Client: Here are the target, a LuxR-family regulatory protein from an unclassified Devosia, and the starting antibody Fv.

Target: METTIVLEHELTPREEEVLGLILAGNTNKRIGAILGISPRTVEVHRLHIMVKFHAANIVDLCIRCRDWAPKTRVVSKQLEAVGAR

Starting Fv: VH: DVQLQESGPSLVKPSQTLSLTCSVTGDSVALGFWSWIRKFPGNRLEYMGYVNYEGDTDYNPSLKSRISITRDTSKNQYYLDLNSVTTEDTATYYCANLYPAYWGQGTLVTVSA VL: DIVLTQSPATLSVTPGNSVSLSCRASQSIDNDLHWYQQKSHESPRLLIKFASTLESGIPSRFSGSGSGTDFTLSINSVETEDFGMYFCQQTKTVLSTFGGGTKLEIK

The predicted pose of the binder on its target:
């Protein structure tokens, strides 16, 4: 096990998008609006992300992901467009 | 160390409201995802519903007209209210955070006259 | 409604033998399937998450496999402490569902 991010499973592309928007401070409703999915669907992705990072809460997730970067350009562009809200 | 502990009555009469409290230590109710789950006699588990870190709720459709889950972040607790109970609601009730997986010890609630 | 069907309902085994428990989903749930053990008078204990990932602290004699609709929990060389109920749970939806359970008992 490495000393960096402990990721027990790879994120799906949608989970990467959701994670990036979580780290930018968005609510489930806002993430849903940005991604064109329901807030309920966002909640599923969020819960899976929390398990995959072994994070107890959103603060812990943010700490574990401080050096994380998205694999896709789409998530990076969405983060730039939304900004830190 | 996250701990969840259920409290409330062990006996409730039919037609009354079953009210349970989950006390959380070692984590903040305001930041987590909190569920109620029950186990019937015969070992069937039923997911009842949740309250999330934003205060939003959703409930099992079979219970939706009778169930309410709320939280009090200042007390670090969340609650189950189940209205109009019948003997079919006799079960062991668990509070839980499923991600990561933390379960309370469970409390048996018997509904009988 | 995602229904999880576990089989067999009861499985009798002599300690030292290996067993497999089945969980079948009514529709694809990808790998969003988790396995729990519950002994009498205890809370459920997570064993396997996302079909095949062993939870920290769980003995390596437990393993999980499958995806889509067909899932298997395997226990190599069952020990006396392994007897009890086993449940599968899907989290493809936030309002998750559980299987009916398999009782593992001594033969």
């Amino acid at each position: 096990m490495e000393t960096t991010i402990v990721l027990e499973h790879e994120l799906t592309p949608r989970e990467e998008e959701v994670l990036g928007l979580i780290l930018a401070g968005n609510t489930n409703k806002r993430i849903g609006a940005i991604l064109g999915i329901s807030p309920r669907t966002v909640e599923v992705h969020r819960l899976h992300i929390m398990v995959k990072f072994h994070a107890a809460n959103i603060v812990d997730l943010c700490i574990r992901c401080r050096d994380w970067a998205p694999k896709t350009r789409v998530v990076s562009k969405q983060l730039e467009a939304v900004g830190a809200r | 160390d996250v701990q969840l502990q259920e409290s409330g009555p062990s006996l409730v009469k039919p037609s009354q409201t079953l009210s349970l409290t989950c006390s959380v230590t070692g984590d903040s109710v305001a930041l987590g995802f909190w569920s109620w789950i029950r186990k019937f006699p015969g070992n069937r588990l039923e997911y009842m519903g949740y309250v999330n870190y934003e205060g939003d709720t959703d409930y099992n459709p079979s219970l939706k007209s009778r169930i309410s889950i709320t939280r009090d972040t200042s007390k670090n607790q969340y609650y189950l209210d189940l209205n109009s109970v019948t003997t079919e609601d006799t079960a062991t009730y668990y509070c839980a955070n499923l991600y990561p997986a933390y379960w309370g010890q469970g409390t048996l609630v018997t509904v009988s006259a | 409604d995602i229904v999880l069907t576990q089989s067999p309902a009861t499985l009798s085994v002599t300690p030292g033998n290996s067993v497999s428990l089945s969980c079948r989903a009514s529709q694809s749930i990808d790998n969003d399937l988790h396995w729990y053990q519950q002994k009498s008078h205890e809370s459920p204990r997570l064993l396997i998450k996302f079909a095949s990932t062993l939870e920290s602290g769980i003995p390596s004699r437990f393993s999980g496999s499958g995806s889509g609709t067909d899932f298997t929990l395997s226990i190599n060389s069952v020990e006396t402490e392994d007897f009890g109920m086993y449940f599968c749970q899907q989290t493809k939806t936030v309002l998750s569902t559980f299987g009916g359970g398999t009782k593992l008992e001594i033969k």

Where does the antibody sit?

Consultant: Mostly along the target helix carrying R40, E43, V44, R46, L47, H48, V51 and K52, and on the following stretch through V59. It also reaches E8, H9, T27 and N28. Antibody residues take the prefix H: for heavy or L: for light, numbered sequentially along each chain. Unprefixed residues are the target's, so H48 is a target histidine. All structures, and all verdicts on whether a swap helps or hurts binding, come from computation rather than measurement.

Client: In CDR-H1, H:L31 lies against N57, I58 and V59. What does H:L31P do?

Consultant: The mutant ranks worse than the starting design. It cannot be placed reliably on the target, so its contacts are unknown. Proline restricts the backbone and lacks an amide hydrogen, and either might disturb this loop.

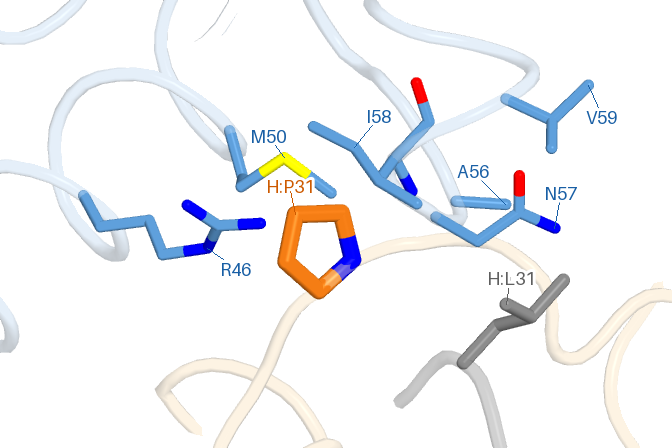
H:L31P is overlaid on the earlier pose near N57, I58 and V59, with the old side chain gray, the new one orange and target residues blue. Here and below, any dashes link polar atoms that lie close in one sampled model; only those that persist from model to model count as bonds in the text.

Client: H:Y53, in CDR-H2, hydrogen-bonds to N28 and R46 and leans on R46. How about H:Y53S?

Consultant: It is predicted to be tolerated, ranking about level with the start, which we keep. Serine only grazes R46, suggesting that the tyrosine's ring and hydrogen bonds bring little net benefit.

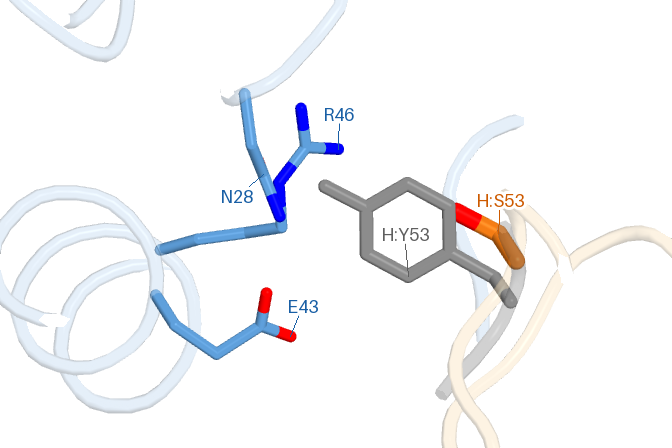
H:Y53S is shown with N28, E43 and R46.

Client: And H:Y99G in CDR-H3, where the tyrosine covers L47 and V51?

Consultant: That mutant is predicted to bind better and becomes the best design so far. Glycine merely brushes M50, V51 and A55, but other residues engage: H:N97 hydrogen-bonds to the A56 backbone, H:P100 rests on A55, and H:Y50 meets E43. Removing the ring probably lets the loop settle closer.

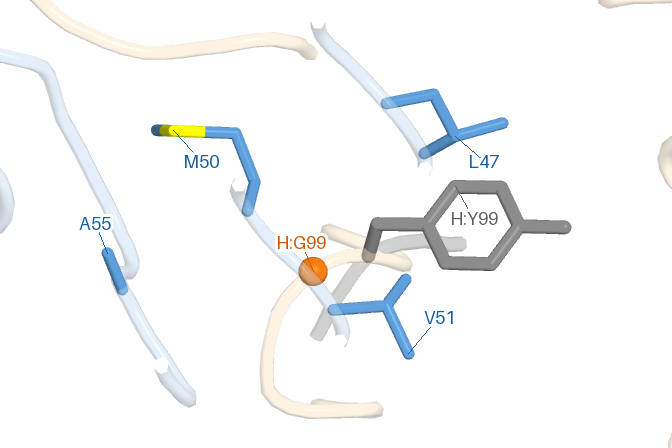
H:Y99G is shown with L47, M50, V51 and A55.

Client: With that glycine in place, H:Y53 still lies along R46 and hydrogen-bonds to it. What about H:Y53D?

Consultant: The ranking hardly moves, so the tyrosine stays. Aspartate forms a salt bridge with R46, H:F33 reaches R46, and H:Y50 hydrogen-bonds to R40 and E43. However, H:L31 loses its packing and a backbone hydrogen bond with I58. The gains and losses may cancel.

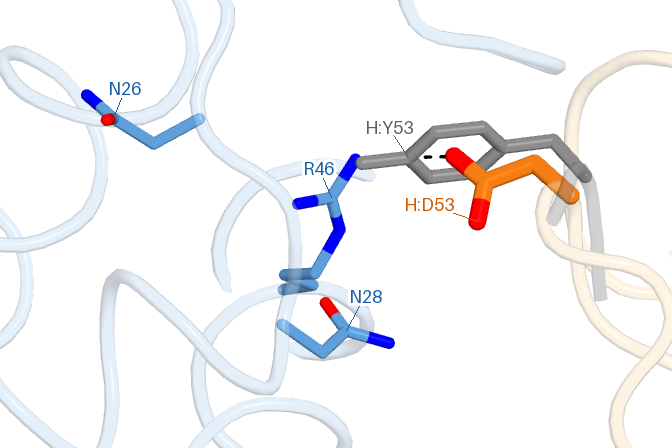
H:Y53D is shown with N26, N28 and R46.

Client: In CDR-L2, L:E55 hydrogen-bonds to H54 but sits near E8, another negative charge. How does L:E55D fare?

Consultant: It is predicted to be neutral and is not carried forward. The shorter acid pulls away from E8 but scarcely reaches H54, perhaps giving up an attraction along with a repulsion.

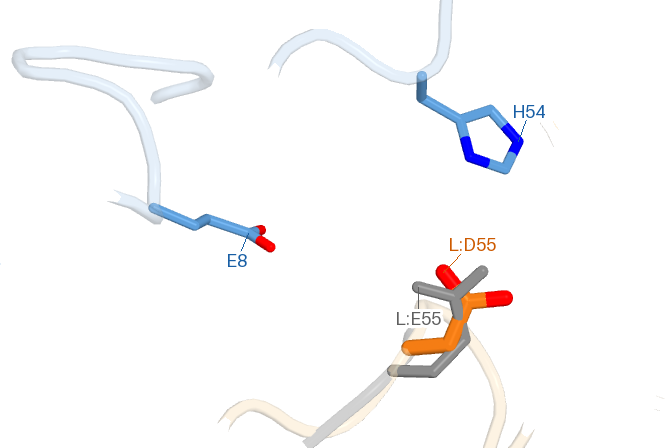
L:E55D is shown with E8 and H54.

Client: H:G99 makes only light contact with M50, V51 and A55. What happens with H:G99H?

Consultant: It ranks lower than the best design so far. Histidine presses on V51 and H:L98 reaches M50, but the contacts that H:N97, H:P100 and H:Y50 gained with glycine disappear. Like tyrosine, this ring seems to hold the loop away from A55 and A56.

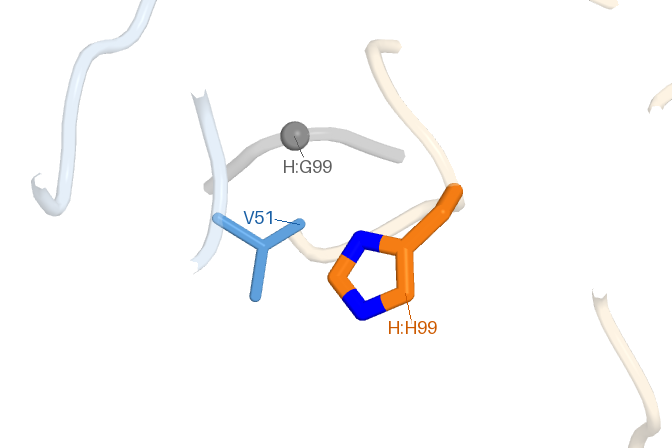
H:G99H is shown beside V51, with the earlier binder overlaid on the new pose.

Client: H:N52 in CDR-H2 touches E43 and hydrogen-bonds to it. What is the prediction for H:N52Y?

Consultant: It is predicted to be severely damaging, and no dependable arrangement of the complex emerges. Asparagine's compact amide suits a nearby carboxylate, whereas tyrosine may be too long to fit or to supply the same bond.

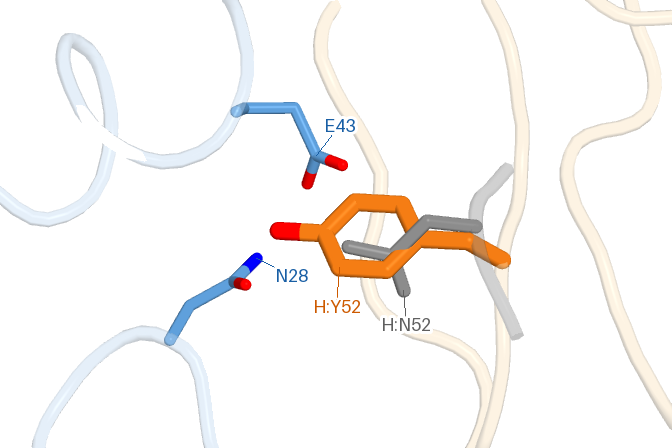
H:N52Y is overlaid on the earlier pose near N28 and E43.

Client: L:F50 in CDR-L2 nestles among H9, H48, V51 and K52. And L:F50W?

Consultant: The mutant is predicted to bind worse, with its position on the target uncertain. Phenylalanine may already fill this space, leaving little room for tryptophan's double ring.

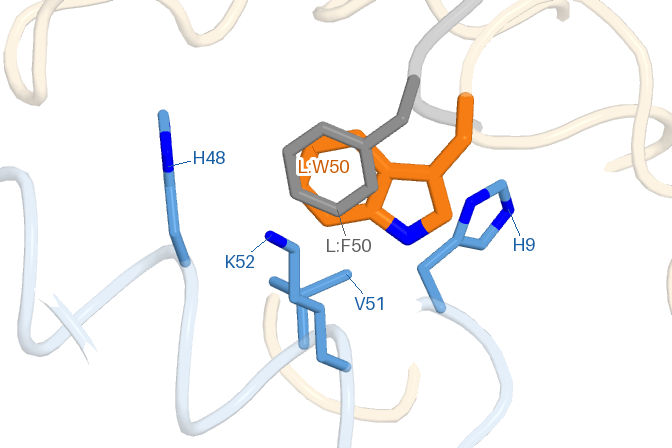
L:F50W is shown with H9, H48, V51 and K52.

Client: H:L31 currently contacts N57, I58 and V59, with a backbone-to-backbone hydrogen bond to I58. What does H:L31V give?

Consultant: A lower rank, so leucine stays. Valine keeps that bond and the contacts with N57 and I58, but no longer reaches V59. That loss need not be the cause: valine branches close to the backbone and, like proline, may restrict the loop's shape.

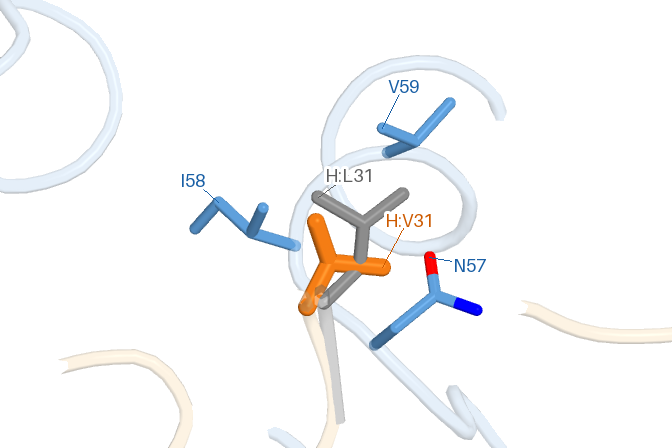
H:L31V is shown with N57, I58 and V59.

Client: The framework residue L:K49 lies against E8 and V51, forming a salt bridge with E8 and a hydrogen bond to the V51 backbone. How about L:K49R?

Consultant: It is predicted to destabilize the complex substantially, and the binding geometry is left unresolved. The charge is unchanged, so shape is the likelier issue. Arginine's broad, flat tip may not fit where lysine's small amino group does.

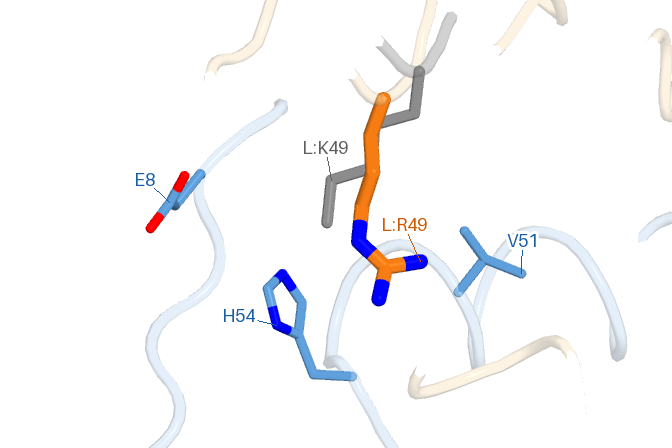
L:K49R is shown with E8, V51 and H54.

Client: In CDR-H1, H:G32 just skims A56 and N57. What comes of H:G32R?

Consultant: It ranks far worse, with no trustworthy placement to inspect. Light contact at a glycine need not mean spare room. Arginine could crowd the target or disfavor a backbone shape that glycine allows.

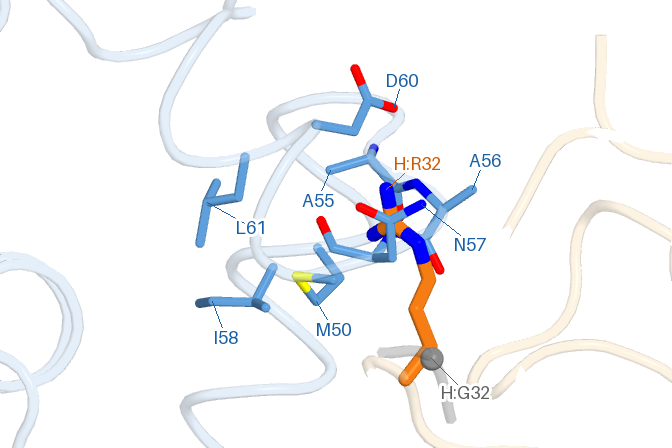
H:G32R is overlaid on the earlier pose near A55, A56, N57 and I58.

Client: L:D32 in CDR-L1 rests against H48. What about L:D32L?

Consultant: This mutant is predicted to bind much worse, and how it would dock is unclear. Leucine removes a charged, polar group next to the histidine, so a hydrophobic contact may be a poor substitute here.

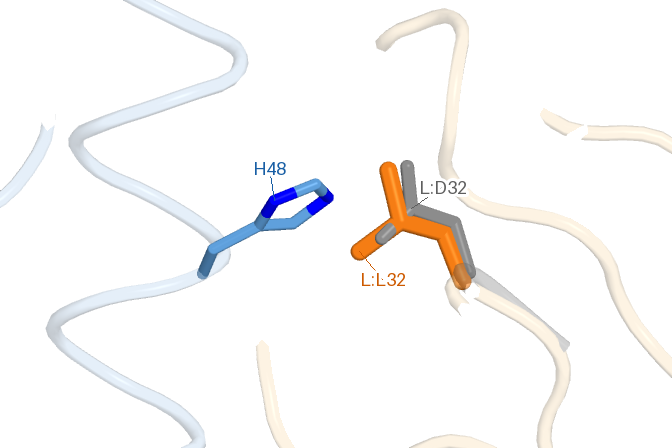
L:D32L is overlaid on the earlier pose beside H48.

Client: Take H:L31 again, against N57, I58 and V59 and bonded to the I58 backbone. How does H:L31N do?

Consultant: It is predicted to be advantageous and joins H:Y99G in the best design so far. Asparagine keeps the packing and backbone bond with I58, though not the contacts with N57 and V59. The backbone of H:S28 now hydrogen-bonds to N57, and H:Y53 reaches M50 while losing its bond to R46. H:D27 also comes near the like-charged D60. These mixed changes offer no clear explanation, but asparagine may permit a loop shape that leucine, valine and proline favor less.

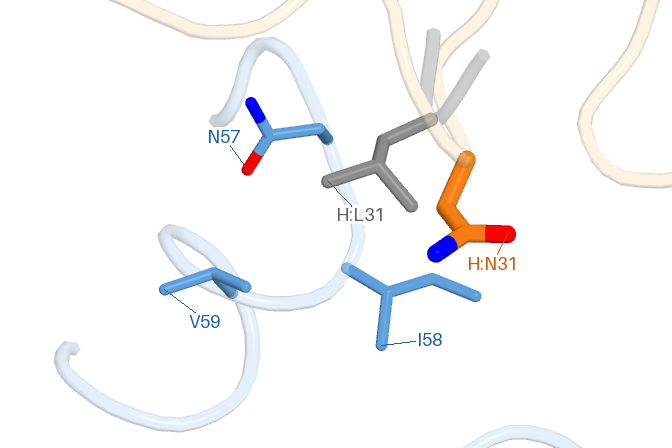
H:L31N is shown with N57, I58 and V59.

Client: H:Y53 now lies across R46, M50 and I58. What is the verdict on H:Y53V?

Consultant: It is predicted to stabilize the complex, so we keep it. Valine gives up M50 but still touches R46 and I58. A compact nonpolar group plausibly suits the isoleucine and the arginine's hydrocarbon stem. Serine and aspartate gave no gain, although those swaps predate H:L31N, so the comparison is imperfect.

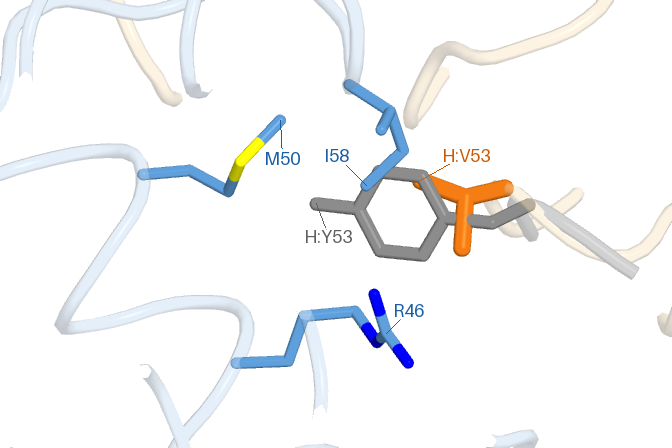
H:Y53V is shown with R46, M50 and I58.

Client: In CDR-H1, H:F33 sits against E43 and L47. And H:F33M?

Consultant: The mutant ranks higher and takes over as the best design so far. Methionine retains both contacts and adds R46, probably because a flexible chain follows the helix surface better than a rigid ring. The gain comes despite losing a salt bridge from H:E54 to R46 and the bond from L:K49 to the V51 backbone.

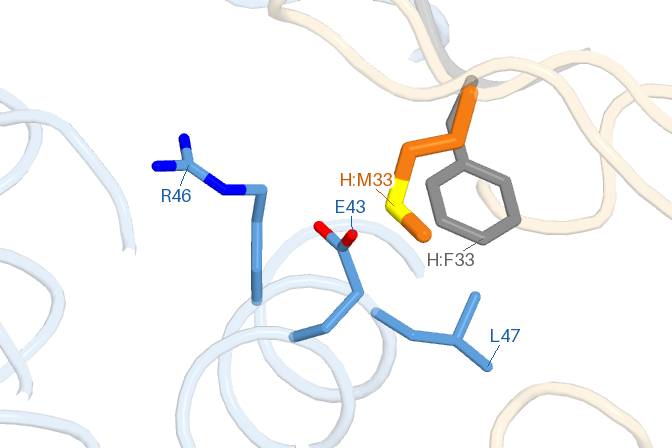
H:F33M is shown with E43, R46 and L47.

Client: H:N97 in CDR-H3 touches A56 and hydrogen-bonds to its backbone. What does H:N97R do?

Consultant: It is predicted to be highly damaging. Arginine still touches A56 but loses the hydrogen bond. H:S28 also loses its bond to N57, and H:M33 leaves R46. H:N31 reaches N57, H:P100 reaches M50, and H:D27 moves away from D60, evidently without compensating. The long side chain probably displaces the neighboring loops.

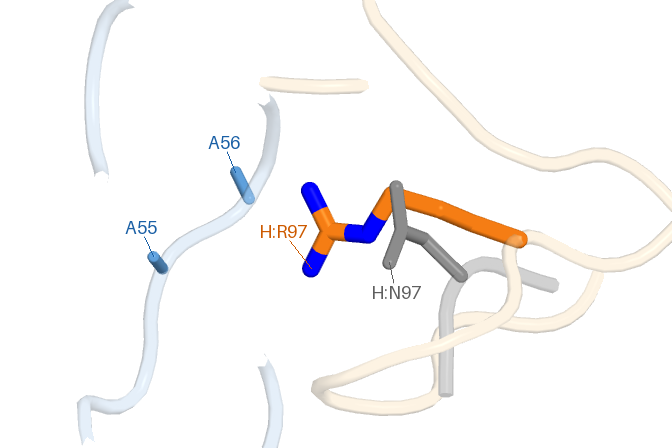
H:N97R is shown with A55 and A56.

Client: Returning to L:D32, still against H48, how about L:D32N?

Consultant: It ranks much lower, and the model cannot settle on a bound arrangement. Asparagine is polar and nearly aspartate's size, so together with leucine it points to a need for the carboxylate itself. The contact with H48 alone does not show why.

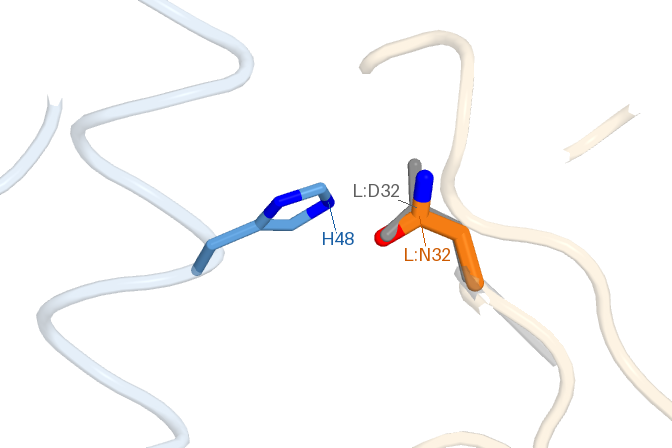
L:D32N is overlaid on the earlier pose beside H48.

Client: Which design is best overall?

Consultant: The one combining H:L31N, H:F33M, H:Y53V and H:Y99G, with the light chain unchanged. It ranks far better than the start and its predicted interface is confident, though whether it really binds is unknown.

Final Fv: VH: DVQLQESGPSLVKPSQTLSLTCSVTGDSVANGMWSWIRKFPGNRLEYMGYVNVEGDTDYNPSLKSRISITRDTSKNQYYLDLNSVTTEDTATYYCANLGPAYWGQGTLVTVSA VL: DIVLTQSPATLSVTPGNSVSLSCRASQSIDNDLHWYQQKSHESPRLLIKFASTLESGIPSRFSGSGSGTDFTLSINSVETEDFGMYFCQQTKTVLSTFGGGTKLEIK

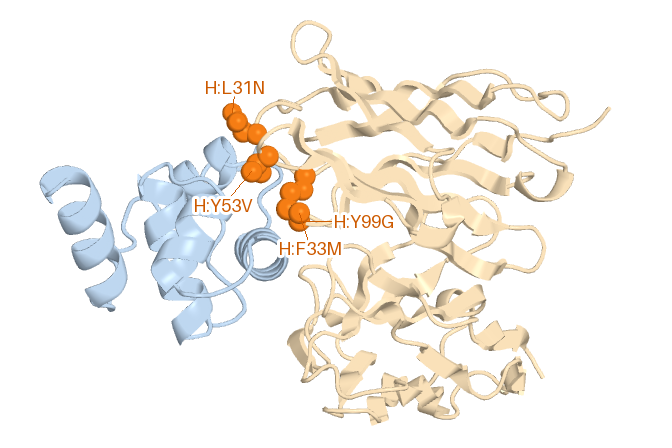
The whole final complex is shown with the target pale blue, the binder pale orange and the side chains that differ from the start as orange spheres.

Client: So what does this target want from a binder?

Consultant: The predictions favor a close fit with modestly sized heavy-chain residues. They prefer flexible methionine at H:33 against E43, R46 and L47, compact valine at H:53 against R46 and I58, and glycine at H:99, which seems to let CDR-H3 approach A55 and A56. Asparagine is favored at H:31 beside I58, at H:52 for E43, and at H:97 for the A56 backbone.

On the light chain, they favor keeping L:K49 paired with E8, L:F50 among H9, H48, V51 and K52, and the acidic L:D32 beside H48. The modelled interface also includes H:D58 paired with R40, L:T91 bonded to H48, and L:V94 against E43, V44 and L47, though those positions remain untested.

The predictions disfavor proline or valine at H:31, rings at H:52 or H:99, and arginine at H:32 or H:97. Even conservative swaps at L:32, L:49 and L:50 rank worse, and a new salt bridge to R46 brings no predicted gain.